Biochemist: The target is RPABC3, a subunit of DNA-directed RNA polymerases I, II and III.

Target sequence: MSHHNLFEDVFEVLEVDPDGKKFDKVSRLYCRSENYDMELQLDVNSDLFTSGPASKFSLVLARTLNLDGSIDDANYYSYAVNDKPTLADKYEYVMFGKVFKFNTPEGHSSQHSLEAYVSFGGLLMSLKGEPRNLQSLDLDQRVYLLMRAV

Starting binder: MEEFEEILKGMSEEEVKDFFRKLVEKNKDKFKGLIKFLRKNRDKIIIFDFGEIDSPKFTLLFYEVLIEFAEQ

Structure prediction before any mutation:
Amino acid sequence: MSHHNLFEDVFEVLEVDPDGKKFDKVSRLYCRSENYDMELQLDVNSDLFTSGPASKFSLVLARTLNLDGSIDDANYYSYAVNDKPTLADKYEYVMFGKVFKFNTPEGHSSQHSLEAYVSFGGLLMSLKGEPRNLQSLDLDQRVYLLMRAV
Amino acid sequence: MEEFEEILKGMSEEEVKDFFRKLVEKNKDKFKGLIKFLRKNRDKIIIFDFGEIDSPKFTLLFYEVLIEFAEQ
Repeated sequence: MSHHNLFEDVFEVLEVDPDGKKFDKVSRLYCRSENYDMELQLDVNSDLFTSGPASKFSLVLARTLNLDGSIDDANYYSYAVNDKPTLADKYEYVMFGKVFKFNTPEGHSSQHSLEAYVSFGGLLMSLKGEPRNLQSLDLDQRVYLLMRAV
Repeated sequence: MEEFEEILKGMSEEEVKDFFRKLVEKNKDKFKGLIKFLRKNRDKIIIFDFGEIDSPKFTLLFYEVLIEFAEQ
């Protein structure tokens, strides 16, 4: 695990678009972590990331693509002027978005379950689990999502 | 979101892309770095400015346009 990642886990896809597609080229994945108790809902560009039930992928949330963890202006434009390796080199699918909401699910205490929401230009992510696994995320924080099949 | 979506509402997919192509061409310096990054990392990045496009349909159409410029 990188010391600079905000979150890192491996997820298994349980369902893809169980309610049908709402938008062309967007699929909603419903996933469970291998370490259980972590639930993920994630909109993806289905042309770039294809997965079906039982497939697994590694998912990382990071503040920066810089491998040394240094923070640029959190703007993907700056990476183009530096032809150096980035975290994106290690993954197959990348999105940049913002944490916009935290919620305590009904029927759970905040000590046992927390739900974080991220938007990537309207493609949504919901990450639910024990608060200690989500403690690195803050409201209005900009994050990179990186995924690769495993 | 609603204001941007209202401008593009009713346009065909290709009309929306033409709008985005003109936007990129009018703002070449703003997008130059992103296009170069996408050229290096094709099929990996979907990145947009927050609050300007908050619609999955338009976000993906804009991404397709940026890839067109990256492939030139």

Structural biologist: Every structure and binding outcome we discuss is computed rather than measured.

Biochemist: The first candidate changes binder Lys44 to Trp and Pro56 to Asn. The lysine grazes the target around Asp89, while the proline rests against target Phe23, Gly122 and Leu123.

Structural biologist: It is predicted to bind far more weakly, so the starting binder remains the parent sequence. No reliable bound arrangement emerges. Losing a rigid, nonpolar proline early in the fourth helix could be responsible, but so could the bulky tryptophan.

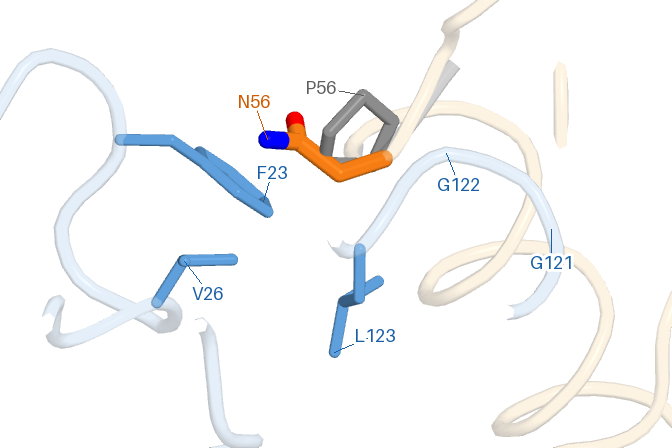
Pro56 to Asn near target Phe23, Gly122 and Leu123, with the old side chain gray, the new one orange and target residues blue. In every panel, a dashed line is a polar contact in that particular model; the text goes by what most predictions agree on, which may be fewer bonds.

Biochemist: What about Pro56 to Gln, Lys57 to His and Leu60 to Lys? Lys57 brushes target Phe23, and Leu60 lies against target Lys25 and Asn45.

Structural biologist: This comes out far behind in the prediction, with no trustworthy placement. The proline is gone again, and a positive charge at 60 might be repelled by target Lys25.

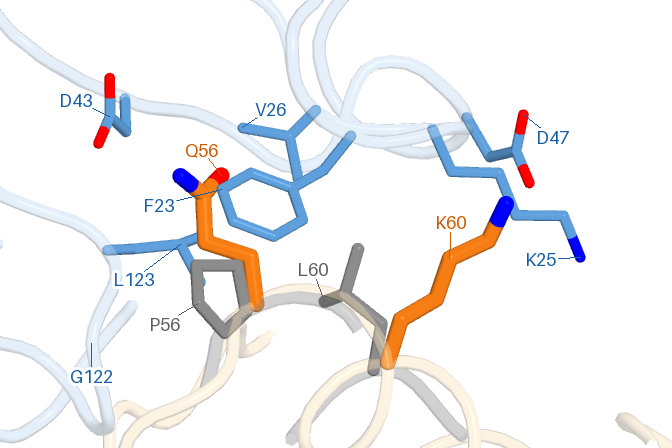
Pro56 to Gln and Leu60 to Lys, laid onto the parent's pose, near target Phe23, Lys25 and Leu123.

Biochemist: Suppose Leu60 goes to Asn, and Phe50, which has no consistent target contact, goes to Trp.

Structural biologist: Predicted binding is about unchanged, and the parent stays. Trp50 reaches target Tyr76, and Asn60 hydrogen-bonds to target Asn45. Position 60 apparently can accept a neutral polar group, unless the tryptophan masks a cost.

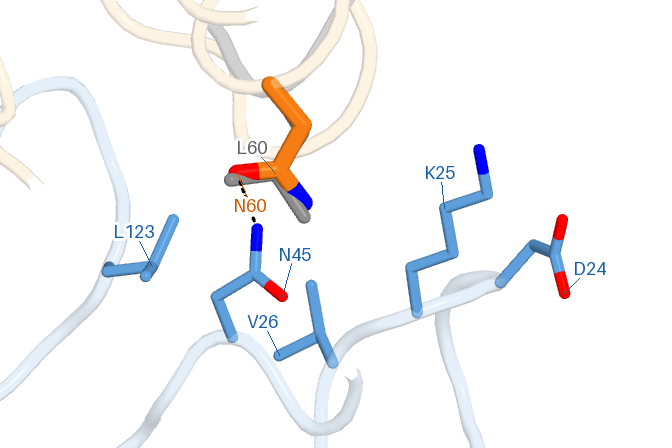
Leu60 to Asn beside target Lys25 and Asn45.

Biochemist: Next come Leu34 to Ile, Ile45 to Val and Leu60 to Ile. Leu34 contacts target Tyr76, and Ile45, in the binder's strand, only skims target Val94.

Structural biologist: The calculation favors this candidate, which becomes the parent sequence. Both new isoleucines keep the leucines' partners. Val45 nestles against target Leu48 and Tyr93 and forms backbone hydrogen bonds with target Glu92 and Val94, while binder Lys57 settles onto target Phe23. Closer strand pairing is a plausible explanation, though no mutation is isolated.

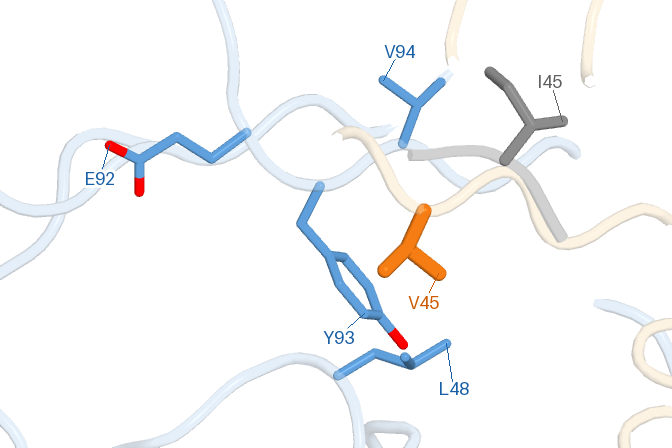
Ile45 to Val with target Leu48, Glu92, Tyr93 and Val94.

Biochemist: How about Lys36 to Leu, Phe37 to Lys and Ile47 to Val? Lys36 touches target Ala80, and Phe37 covers target Leu65, Tyr79 and Ala80. Ile47 contacts target Met95 and pairs its backbone with target Val94 and Phe96.

Structural biologist: It is a poorer predicted binder. Leu36 finds no stable partner, Lys37 largely leaves the hydrophobic patch, and Val47 loses its strand pairing. Either of those last two losses could outweigh binder Lys30's new contact with target Tyr77.

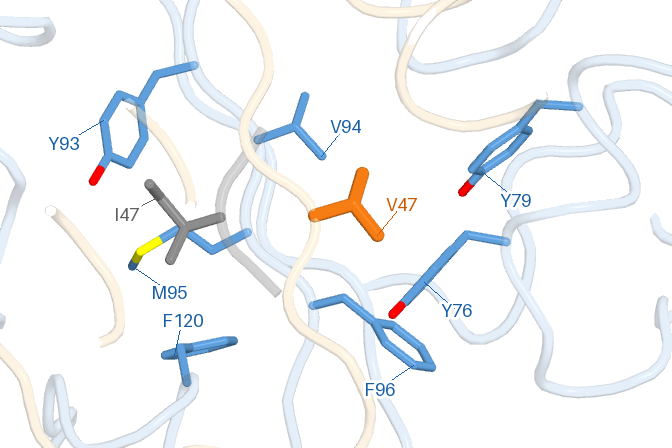
Ile47 to Val alongside target Val94, Met95 and Phe96.

Biochemist: Consider Ile34 to Thr, Ile53 to Leu and Pro56 to Lys. Ile34 sits on target Tyr76, Ile53 grazes target Gly121, and Pro56 meets target Gly122 and Leu123.

Structural biologist: These are expected to reduce affinity. Thr34 loses target Tyr76, and Leu53 stays peripheral. Lys56 touches target Val26 and Leu123 and forms a salt bridge with target Asp43, but approaches positively charged target Arg28. That repulsion and the lost hydrophobic packing may cancel the bridge's benefit.

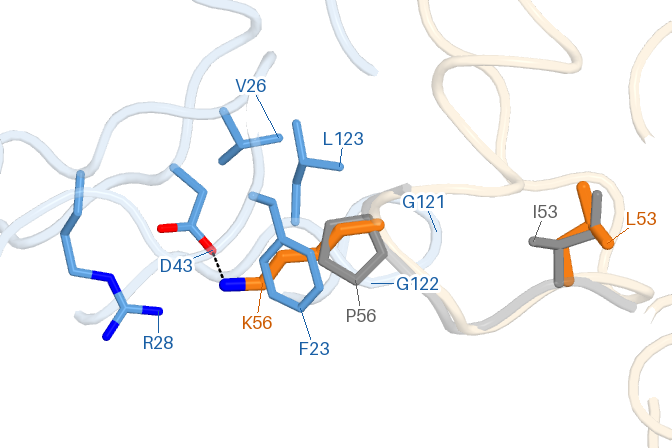
Pro56 to Lys and Ile53 to Leu near target Arg28, Asp43, Gly121 and Leu123.

Biochemist: And Phe37 to Tyr, at the target's Leu65 patch, with Ile46 to Glu, which replaces a side chain resting on target Val94?

Structural biologist: The calculation disfavors the pair. Tyr37 retains only target Ala80. Glu46 hydrogen-bonds to target Asn45 and the Val94 backbone, but binder Val45 loses its side-chain packing and its own bond to target Val94. Added polarity seems to unsettle these largely nonpolar contacts.

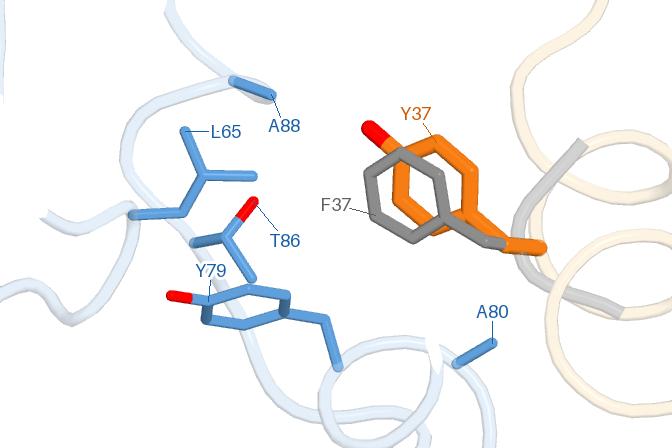
Phe37 to Tyr near target Leu65, Tyr79 and Ala80.

Biochemist: Take Phe50 to Asp, Asp54 to Glu and Lys57 to Asn. In this parent they contact target Tyr76, the Gly122 backbone and Phe23, respectively.

Structural biologist: The prediction is essentially level, so none is retained. Asp50 lets go of target Tyr76. Glu54 keeps the backbone bond and adds one to target Ser119, Asn57 stays on target Phe23, and binder Glu13 forms a salt bridge with target Lys25. Gains and losses may balance.

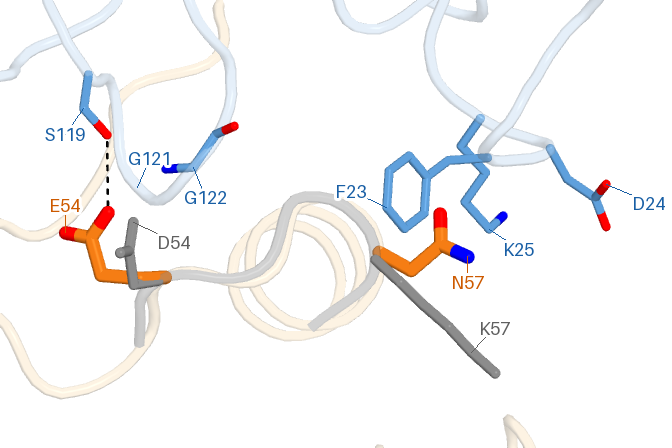
Asp54 to Glu and Lys57 to Asn near target Phe23, Ser119 and Gly122.

Biochemist: What happens with Ser55 to Asn and Tyr63 to Phe? The serine's backbone bonds to target Gly121, and the tyrosine leans on target Leu48.

Structural biologist: Predicted affinity hardly moves, and the parent stands. Both contacts survive, and binder Glu13 again pairs with target Lys25. The hydroxyl at 63 looks dispensable, as you might expect for a ring facing leucine.

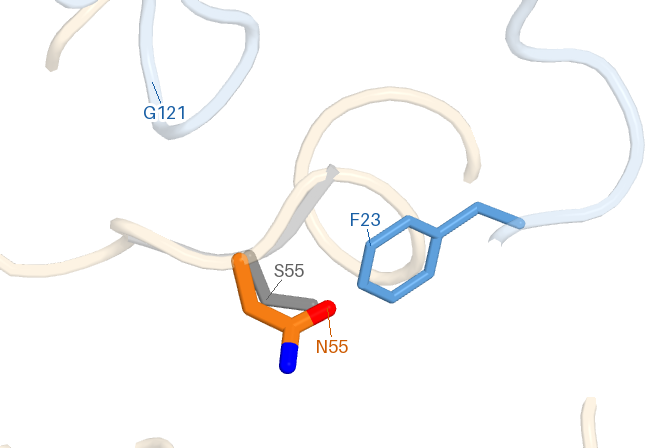
Ser55 to Asn near target Phe23 and Gly121.

Biochemist: Now Phe37 to Leu and Asp54 to His, at the target's Leu65 patch and Gly122 backbone.

Structural biologist: This candidate comes out behind in the prediction. Leu37 shifts to target Val81, His54 loses the hydrogen bond, and binder Lys40 loses its salt bridge to target Asp83. Binder Asp49 gains target Phe120, but hydrophobicity alone may not suffice at 37.

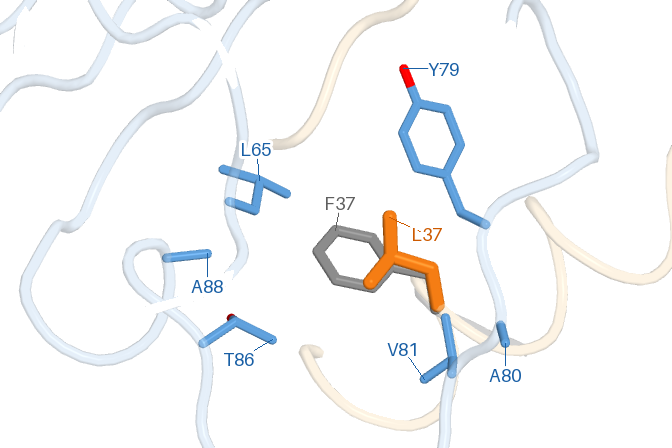
Phe37 to Leu among target Leu65, Tyr79, Ala80 and Val81.

Biochemist: What of Lys30 to Leu, Val45 to Leu and Ile60 to Glu? Lys30 has no regular partner, Val45 joins the target strand near Tyr93, and Ile60 contacts target Lys25 and Asn45.

Structural biologist: It is a much poorer predicted binder, with no dependable complex to inspect. Leucine is less suited to strands than valine. Glutamate might seem right for target Lys25, but could disrupt packing against that lysine's hydrocarbon stem. Both explanations are tentative.

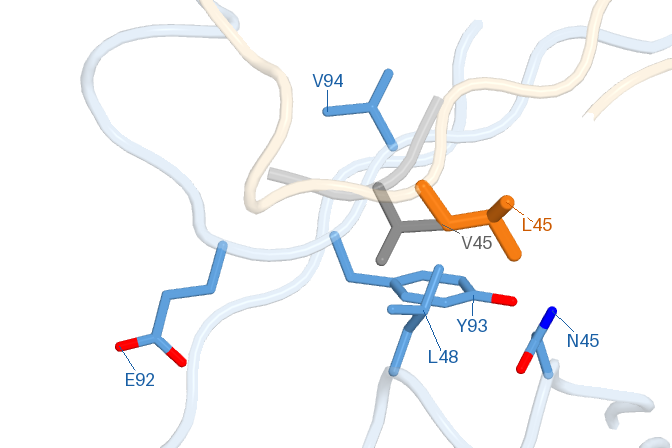
Val45 to Leu near target Leu48, Tyr93 and Val94.

Biochemist: Then Glu13 to Asp and Ser55 to Ala. Here Glu13 just reaches target Lys25, while Ser55 has its backbone bond to target Gly121.

Structural biologist: That is predicted to bind more weakly. The shorter Asp13 loses touch, Ala55 loses the bond, and binder Lys40's salt bridge disappears. Serine and asparagine both cap helix starts well, so alanine may loosen the backbone there.

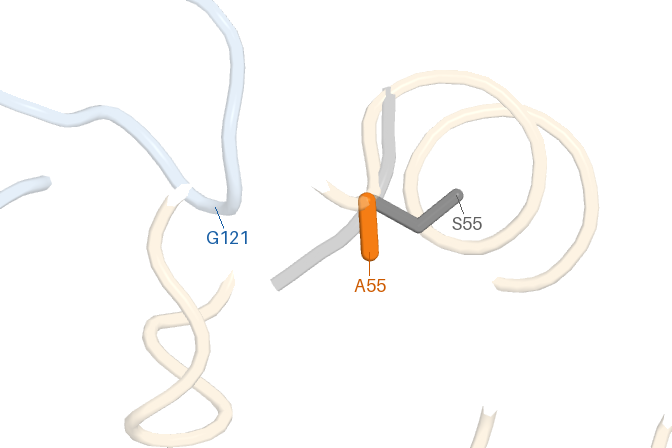
Ser55 to Ala beside target Gly121.

Biochemist: How do Phe50 to Tyr and Ile60 to Arg fare? The old residues meet target Tyr76 and the target's Lys25–Asn45 surface, respectively.

Structural biologist: They are strongly disfavored by the calculation. Tyr50 loses its partner, Arg60 puts positive charge beside target Lys25, and binder Lys57 leaves target Phe23. Since Asp50 gives up the same contact in a candidate that stays level, repulsion at 60 is the likelier cause.

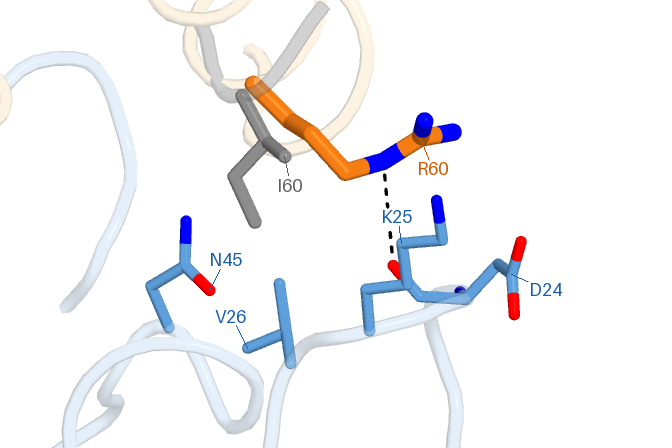
Ile60 to Arg near target Lys25 and Asn45.

Biochemist: Suppose Phe37, on the target's Leu65 patch, goes to Met, and Leu61, which skims target Lys25, goes to Arg.

Structural biologist: Expect reduced affinity. Flexible Met37 only brushes target Ala80. Arg61 forms a salt bridge with target Asp24 but also nears target Lys25, and binder Lys57 slips off target Phe23. The bridge apparently cannot pay for repulsion and lost packing.

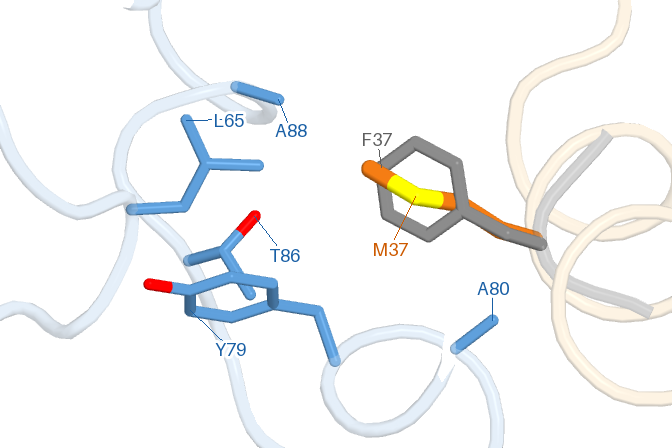
Phe37 to Met near target Leu65, Tyr79 and Ala80.

Biochemist: What about Ile34 to Thr, Phe37 to Ile and Val45 to Trp? Their present partners include target Tyr76, Tyr79 and Tyr93, respectively.

Structural biologist: The combination falls behind in the prediction. Trp45 preserves valine's packing and backbone bonds, so that site has room. Thr34 again loses target Tyr76 and Ile37 keeps only target Ala80, which points toward the binder's third helix as the problem.

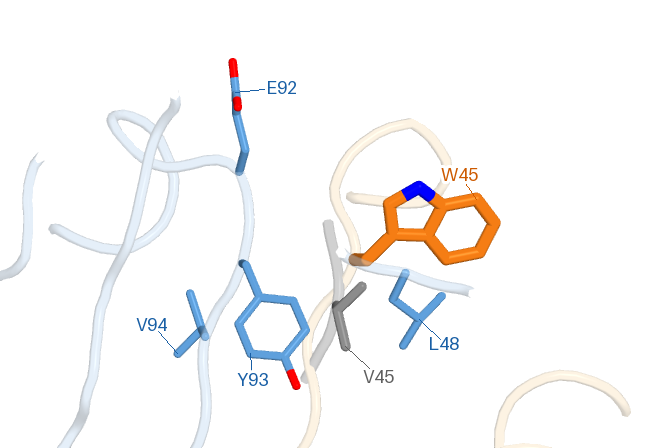
Val45 to Trp with target Leu48, Glu92, Tyr93 and Val94.

Biochemist: Consider Lys36 to Leu with Lys57 to Asn. These lysines touch target Ala80 and Phe23.

Structural biologist: This is predicted to bind more tightly and becomes the parent sequence. Leu36 lies against target Tyr77, and Asn57 keeps target Phe23. Binder Glu13 pairs with target Lys25, binder Lys44 bonds to the target Asp89 backbone, and binder Asp49 meets target Phe120. Leucine suits an aromatic neighbor, and removing Lys57 may ease repulsion near target Lys25. Both mutations appear in earlier unretained candidates, so context seems to matter.

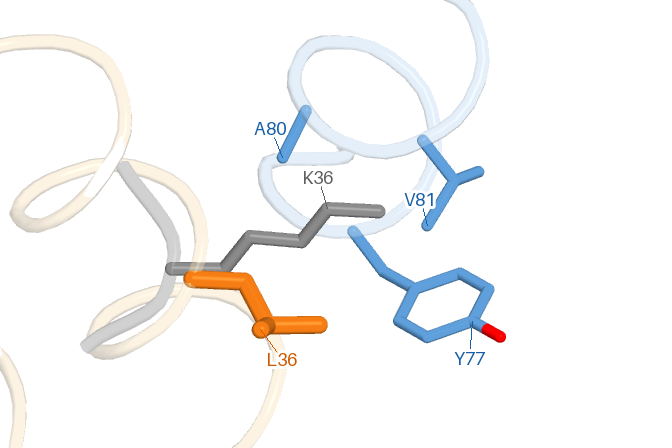
Lys36 to Leu near target Tyr77, Ala80 and Val81.

Biochemist: And Lys9 to Ala, Phe48 to Tyr and Tyr63 to Phe? Lys9 has no lasting target contact, while the rings rest on target Tyr76 and Leu48.

Structural biologist: It is a poorer predicted binder. Both rings keep their partners, but binder Phe37 loses target Leu65, binder Lys44 loses backbone bonds, and binder Glu64 nears negatively charged target Asp47. The mutated residues' own contacts don't explain these shifts.

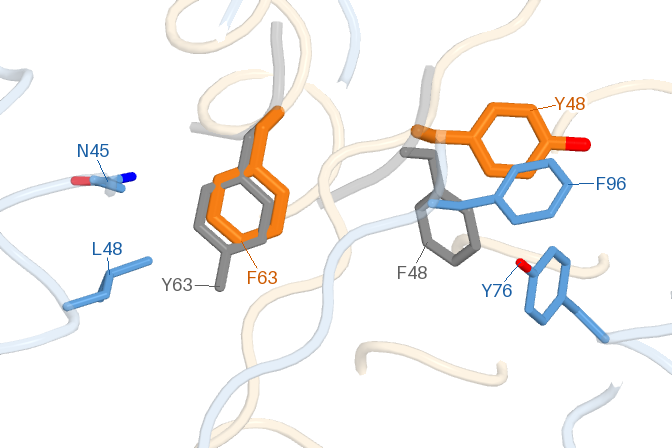
Phe48 to Tyr and Tyr63 to Phe with target Leu48 and Tyr76.

Biochemist: How about Tyr63 to Thr and Glu64 to Ser? The tyrosine covers target Leu48, and the glutamate forms a salt bridge with target Lys25.

Structural biologist: The calculation disfavors them. Neither replacement holds a target contact, probably because both are too short, and binder Ile46 also loses its packing against target Val94.

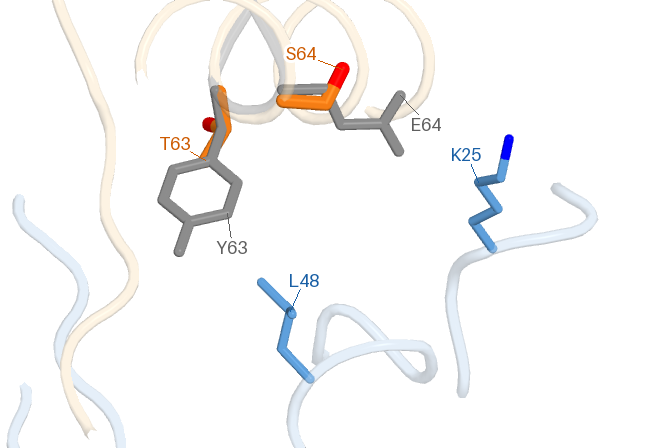
Tyr63 to Thr and Glu64 to Ser near target Lys25 and Leu48.

Biochemist: Which design is best overall?

Structural biologist: The current parent, carrying Leu34 to Ile, Lys36 to Leu, Ile45 to Val, Lys57 to Asn and Leu60 to Ile. It comes out far ahead of the start in the prediction, with a confidently modelled interface.

Its sequence: MEEFEEILKGMSEEEVKDFFRKLVEKNKDKFKGIILFLRKNRDKVIIFDFGEIDSPNFTILFYEVLIEFAEQ

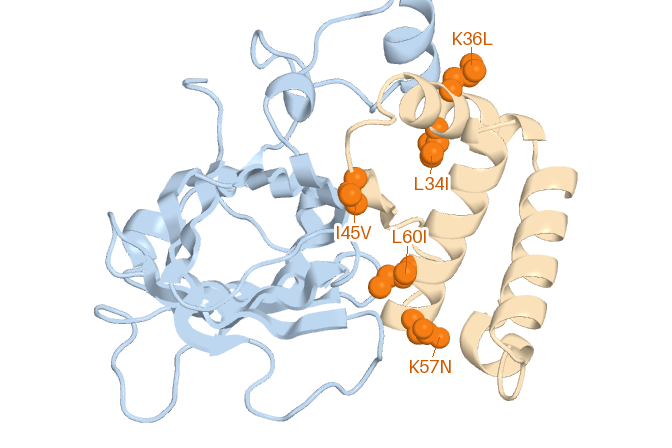
The whole final complex, with the target pale blue, the binder pale orange and side chains differing from the start as orange spheres.

Biochemist: So what does this target want from a binder?

Structural biologist: The predictions favor a binder strand pairing with target Glu92, Val94 and Phe96, with Val45, Ile46 and Ile47 supplying hydrophobic side chains. Beside it, they favor nonpolar residues at binder 34, 36 and 48 against target Tyr76 and Tyr77, and phenylalanine at 37, where every replacement loses target Leu65.

Near target Gly121 and Gly122, they favor an acidic residue at binder 54, serine or asparagine at 55, and proline at 56. Along that helix, they favor an uncharged residue at 60, an aromatic ring at 63 for target Leu48, and glutamate at 64, which joins binder Glu13 in pairing with target Lys25.

Most mutations come in groups, so individual assignments remain inferences. Still, the predictions argue against either charge at binder 60, added positive charge near target Lys25 or Arg28, and trading hydrophobic packing for a salt bridge.